# Tuning a nanobody against an acyl carrier protein

The surface this nanobody covers is mostly helix, with an exposed tryptophan among charged side chains and loops along its edges. It belongs to an acyl carrier protein from Xanthocytophaga. Every structure and binding verdict here comes from computation, and none has been checked at the bench.

Target: MSQILQQLREILKEHFLIQSSVVQPSKTFESDLGMSSLEFTELVVYLEDTYNIQLSDMDLSRVRNVRDLIWCVEQTVK

Starting nanobody: QVQLVETGGGLVQAGGSLRLSCAASGSTISSYDIGWFRQAPGKEREFVATIFSDNGNTYYADSVKGRFTISRDNGKNMVYLQMHSLKPEDTAIYYCAAVEVATSRDPSEFDYWGQGTQVTVSS

The predicted pose of the binder on its target:
Amino acid sequence: MSQILQQLREILKEHFLIQSSVVQPSKTFESDLGMSSLEFTELVVYLEDTYNIQLSDMDLSRVRNVRDLIWCVEQTVK
Amino acid sequence: QVQLVETGGGLVQAGGSLRLSCAASGSTISSYDIGWFRQAPGKEREFVATIFSDNGNTYYADSVKGRFTISRDNGKNMVYLQMHSLKPEDTAIYYCAAVEVATSRDPSEFDYWGQGTQVTVSS
């Protein structure tokens, strides 16, 4: 299992009260996890702080589901 | 369920180009995230590129970014790897792999594999 998926589940549970069991790679942040655009922006900030990275607006515009965000972070962390 | 067959490998001079093809059968490729991996002699299999089933997003290893392009033709049930500016370091067996949802670049995350096609880049 991806280390980024594990970290993402911890952030979502702790700060957004979303249980880890519902956070699956194919689930969308908006429709499946019920996150607003503001909440998604906050999630991105947590990840940027956790990994000491900056995710571009272009990369983020292509993110819809958990898998998209994992790969976006992984590509940037290197 | 899905069977994958790679073609298009061969011998090419440094700076040259090749296009690899991955033909899928037994299931539609549109249901799978598809990856290309490669394995050089004495090395571990490493990630090259992926294309996602649902949104078509692509990701590349740093060593090939800007030189390789992955694409998909769902109508032909095919995935391609277009390789440009080839280097001797690109010499490897190239594998096409599939999984319903790829969660990492690790080869262990991919369920279905082709037999591979040899790419040899001479200096």

Numbering runs sequentially along each chain, without an antibody scheme. At the outset, the binder's F47, T50, F52, Y59, A102 and R105 surround the target's W71, while its D33 and D54 form salt bridges with the target's R67. All mutations are in the binder. Each mutant is built on and compared with the current lead, initially the starting design.

## 1. N57K+Y59D

Does predicted binding drop with N57K+Y59D? Yes, it drops. In the lead's CDR2, N57 hydrogen-bonds to the backbone of target R62, and Y59 rests against target W71 and Q75. The mutant has no reliable pose. Losing an aromatic ring or placing lysine near arginine could each hurt.

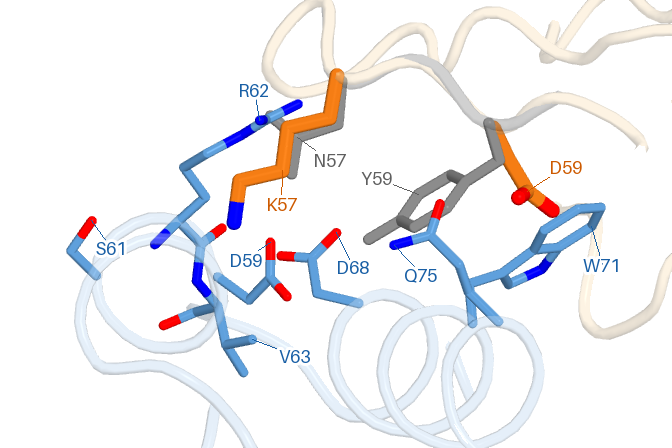
N57K+Y59D laid onto the lead's pose near target R62, W71 and Q75, with old side chains gray, new ones orange and target residues blue. Dashes in these pictures mark polar contacts in a single prediction; the discussion ignores those that don't recur across predictions.

## 2. A102E+R105K

Would I regret ordering A102E+R105K? Probably, as predicted binding gets worse. In CDR3, A102 touches target W71 and hydrogen-bonds to it through the backbone, while R105 forms a salt bridge with target E74. No convincing pose emerges. Lysine keeps the positive charge, so I suspect the glutamate, though the pair cannot settle that.

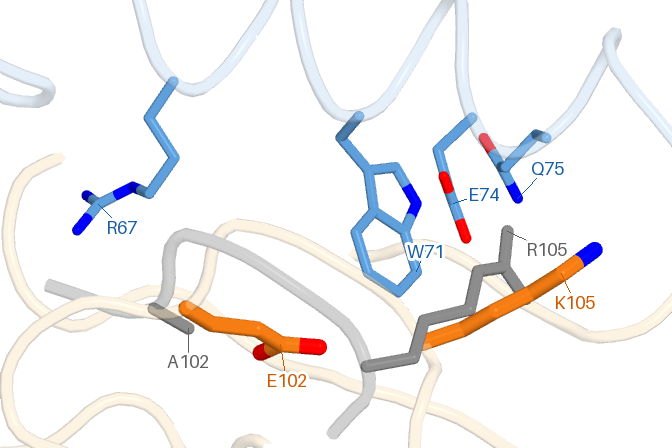
A102E+R105K with target R67, W71, E74 and Q75.

## 3. I29A+R105P

Is I29A+R105P predicted to bind less well than the current lead? No, about as well, and the lead stays. Position 29 in CDR1 makes no lasting contact either way. Proline at 105 touches target W71 but gives up the E74 salt bridge. New hydrogen bonds, from binder N57 to target D68 and the binder's Y60 backbone to target Q75, may compensate.

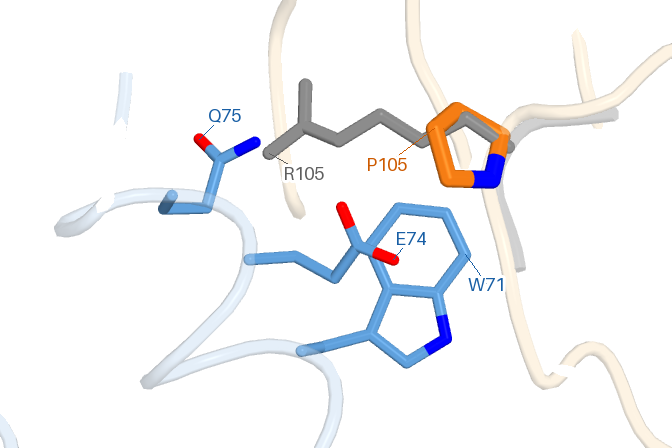
R105P with target W71, E74 and Q75.

## 4. R105S

Is R105S a worse binder in the model? No, it is better, and becomes the current lead. Serine keeps the contact with target W71 and replaces the salt bridge with side-chain and backbone hydrogen bonds to E74. A short polar residue may hold that glutamate at less cost than a long, flexible arginine.

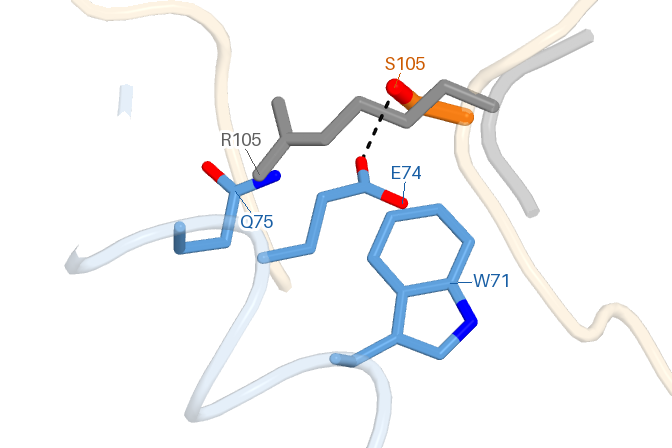
R105S with target W71, E74 and Q75.

## 5. F52Y+E109M

Would F52Y+E109M make the binder better? Probably not; the prediction is far worse. F52 in CDR2 lies against target R67 and W71, whereas E109 in CDR3 only grazes the target's N-terminus. The mutant finds no dependable pose. The added hydroxyl may not fit, but the methionine could also be responsible.

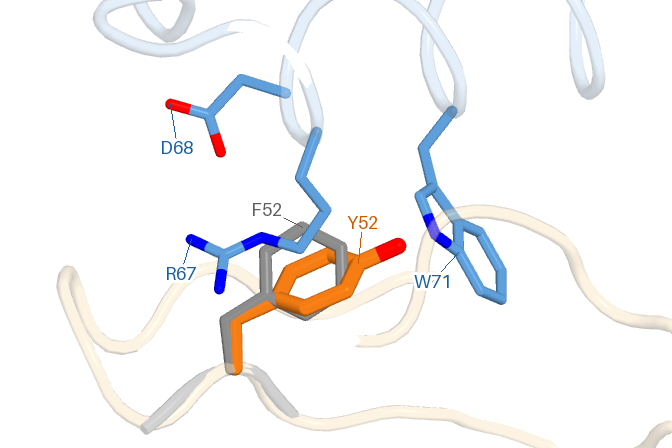
F52Y laid onto the lead's pose near target R67, D68 and W71.

## 6. T50Y

Does modelled binding fall with T50Y? Yes, steeply. T50 in CDR2 sits directly against target W71, and with tyrosine there the model cannot place the binder with confidence. The large ring likely takes space the tryptophan needs.

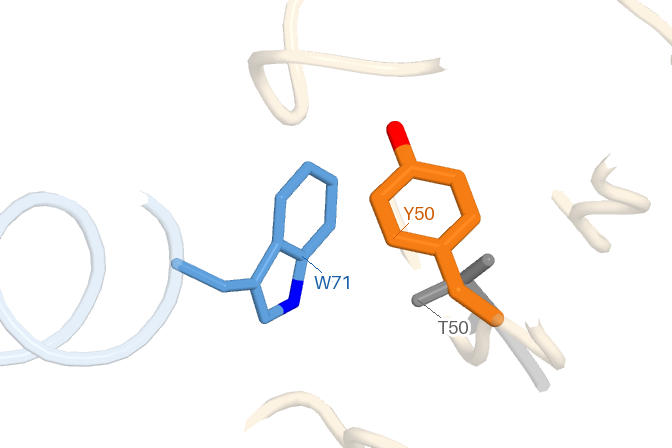
T50Y with target W71.

## 7. S104R

Is S104R an order I'd regret? Very likely, since predicted binding gets much worse. S104 in CDR3 only brushes target S2, W71 and E74. Arginine might seem a partner for that glutamate, yet no trustworthy pose results. Perhaps this turn of the loop cannot accommodate a long side chain.

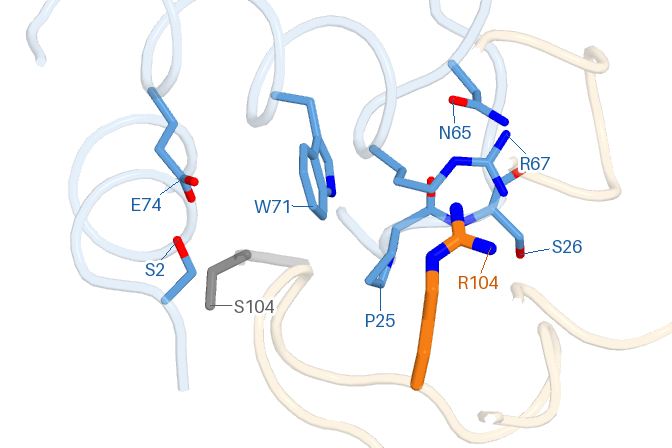
S104R laid onto the lead's pose near target S2, W71 and E74.

## 8. F52L+S104I

Is F52L+S104I expected to bind less well than the current lead? Yes, far less well, with no settled pose. Leucine removes the flat ring that meets target R67 and W71, and isoleucine adds branched bulk where serine hardly touches the target. Either could explain the loss.

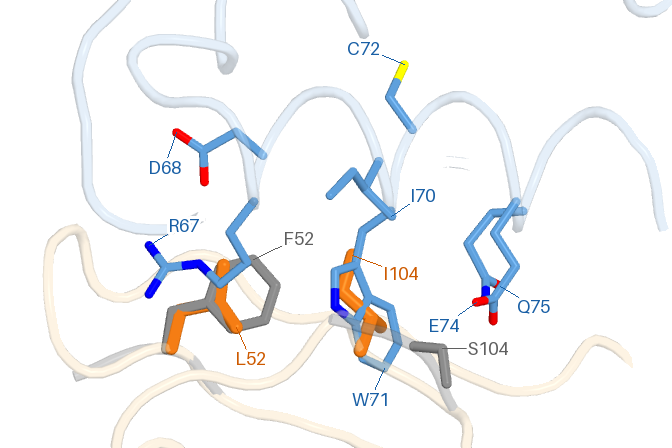
F52L+S104I laid onto the lead's pose near target R67, W71 and E74.

## 9. S104A+S105G

Is S104A+S105G worse at binding in the model? Yes, it is worse. Alanine gains contact with target E74, but glycine loses serine's hydrogen bonds to it and only skims W71. The backbone bond from binder A102 to target W71 also disappears, suggesting that the loop shifts.

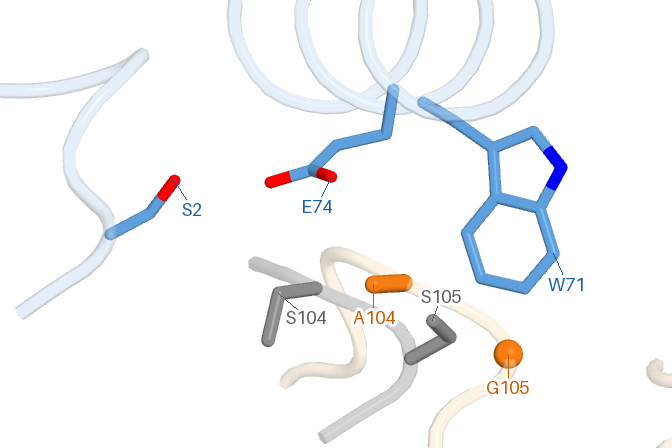
S104A+S105G with target S2, W71 and E74.

## 10. Y59W

Would Y59W improve the binder? Probably not; predicted binding looks unchanged, so the lead stays. Tryptophan keeps tyrosine's contacts with target W71 and Q75 and also reaches R62 and C72. Meanwhile, binder N57 trades packing on target R62 for a hydrogen bond to D68. The larger ring fits without a clear benefit.

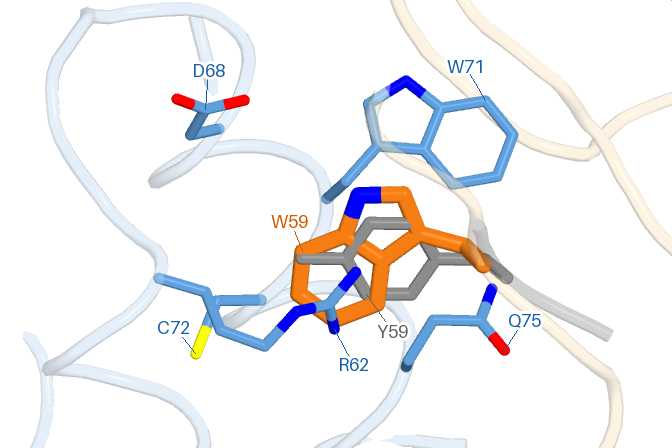
Y59W with target R62, W71, C72 and Q75.

## 11. S105P

Does predicted binding drop with S105P? Yes, it does. Proline touches target W71 and E74 but has neither a hydroxyl nor a backbone NH to donate to the glutamate. That fits mutant 3, where a design with proline merely matches the arginine that serine goes on to beat.

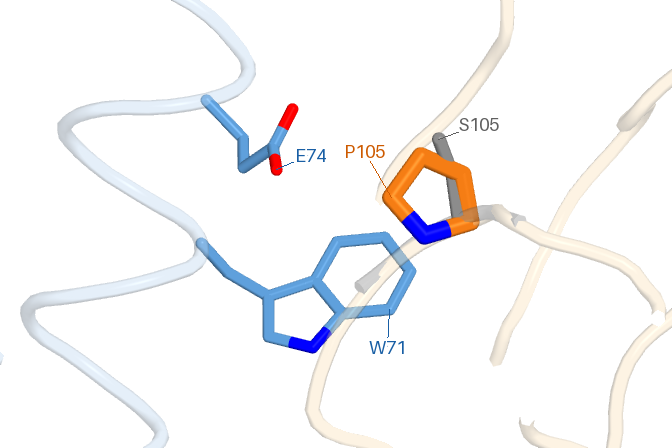
S105P with target W71 and E74.

## 12. S105G

Would I be sorry to have ordered S105G? Probably, because modelled binding weakens. Glycine loses the hydrogen bonds to target E74 and most of the contact with W71. This mutation could therefore account for mutant 9 without any contribution from S104A.

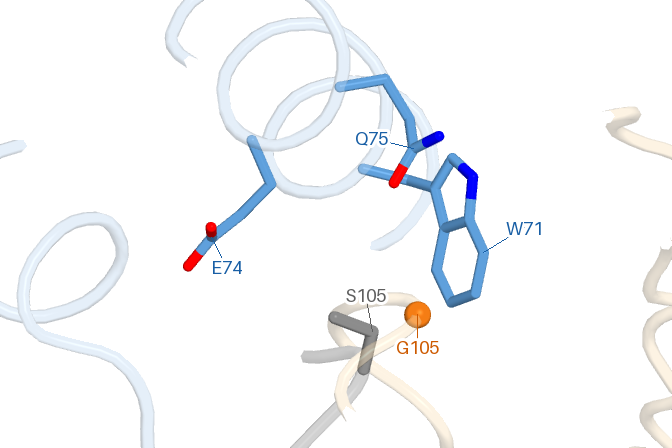
S105G with target W71, E74 and Q75.

## 13. V101I

Is V101I predicted to bind less well than the current lead? No, it binds better in the model and takes over as lead. Valine in CDR3 lies against target P25 and R67, and isoleucine keeps both while reaching S26. The extra carbon seems to fill spare room beside this target loop.

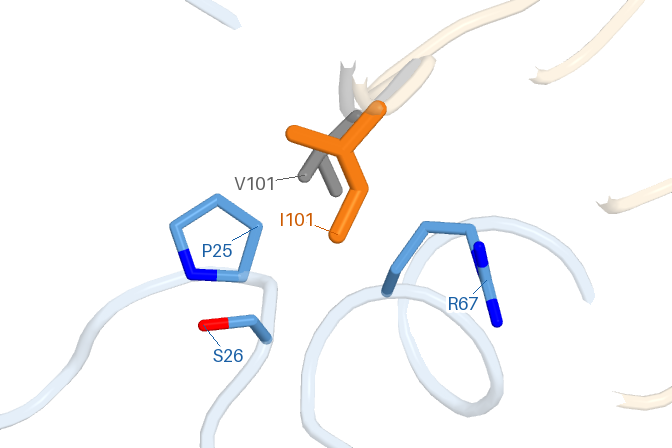
V101I with target P25, S26 and R67.

## 14. A102I

Is A102I a poorer binder by prediction? Yes, much poorer, with no credible pose. Alanine sits close enough to target W71 for its backbone to hydrogen-bond there. A larger side chain probably prevents that approach, even though isoleucine suits the position next door.

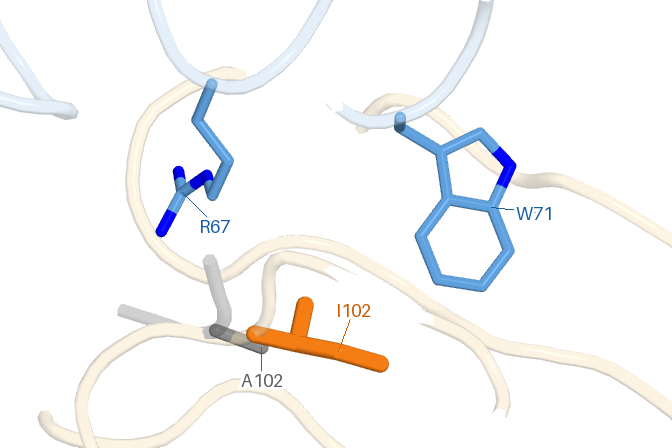
A102I with target R67 and W71.

## 15. N55H+T103I

Would N55H+T103I make the binder better? Probably, yes: predicted binding improves, and this is the new lead. In CDR2, histidine exchanges asparagine's hydrogen bond to target D68 for packing against R64. In CDR3, isoleucine keeps threonine's contact with target P25 and adds S2. Both offer more packing surface, but neither is tested alone, so the credit belongs to the pair.

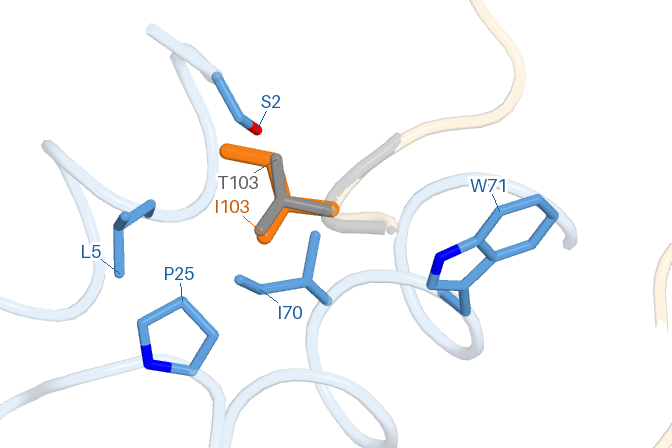
T103I with target S2, L5, P25, I70 and W71.

## 16. A102Q

Does computed binding decline with A102Q? Yes, sharply. Glutamine still touches target W71, but the backbone hydrogen bond moves to R67, and binder S105 loses its bonds to target E74. New contacts elsewhere do not make up for this. As with glutamate and isoleucine, extra size at 102 looks like the problem.

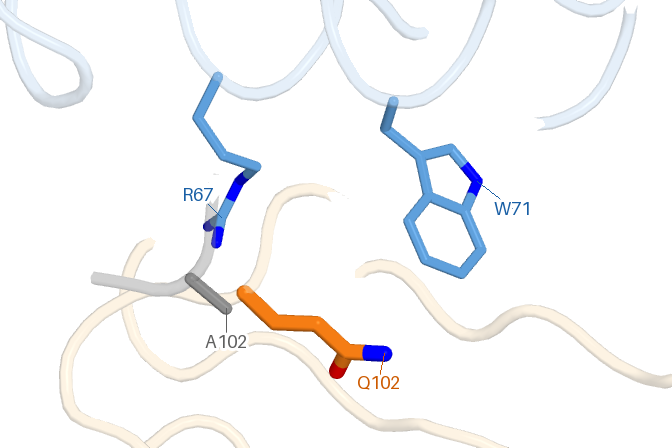
A102Q with target R67 and W71.

## 17. T58Q+S104L

Would I regret ordering T58Q+S104L? Probably; predicted binding is far worse. Position 58 in CDR2 keeps its backbone hydrogen bond to target R62. Leucine presses on target E74, which serine only brushes, while binder A102 loses its bond to target W71 and binder I103 leaves target S2. Bulk at 104 may displace CDR3, consistent with mutant 7, though T58Q is not cleared.

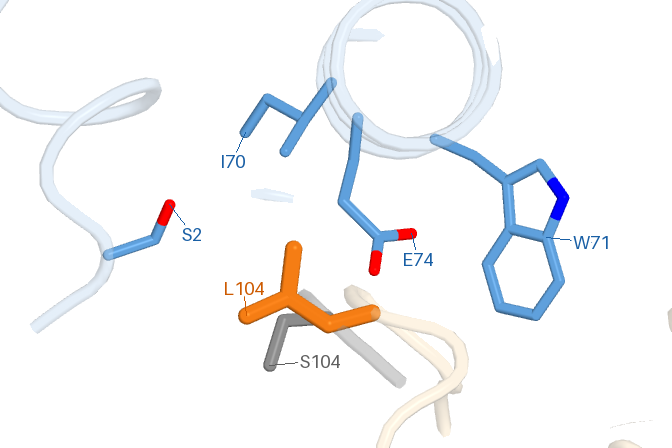
S104L with target S2, I70, W71 and E74.

## What this target wants

The best design is mutant 15, carrying N55H+V101I+T103I+R105S. It has a confidently modelled interface and is predicted to bind far better than the start.

Final nanobody: QVQLVETGGGLVQAGGSLRLSCAASGSTISSYDIGWFRQAPGKEREFVATIFSDHGNTYYADSVKGRFTISRDNGKNMVYLQMHSLKPEDTAIYYCAAVEIAISSDPSEFDYWGQGTQVTVSS

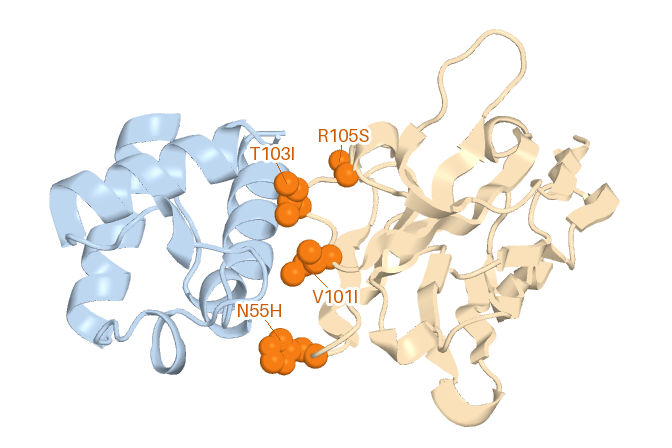
The final complex, with the target pale blue, the binder pale orange and the side chains that differ from the start as orange spheres.

The predictions favor a close fit around target W71, built from the binder's F47, T50, F52, Y59, A102 and S105. Positions 50 and 102 appear to need small side chains, while 59 accepts tyrosine or tryptophan. Phenylalanine is the safest choice at 52, although its replacements are tested only in pairs.

Around that core, the binder's D33 and D54 pair with target R67 in the final model, though neither is varied, and its N57 and T58 hydrogen-bond to target R62. Serine does best among the residues tried at 105, hydrogen-bonding to target E74 and, in the final design, K78. Isoleucine is favored at 101, beside target P25 and S26, as is the combination of binder H55 and I103, against target R64, S2 and P25.

The predictions argue against bulk at binder positions 50, 102 and 104, and against glycine or proline in place of serine at 105. They favor modest added packing at the rim that leaves the fit around the target's tryptophan undisturbed.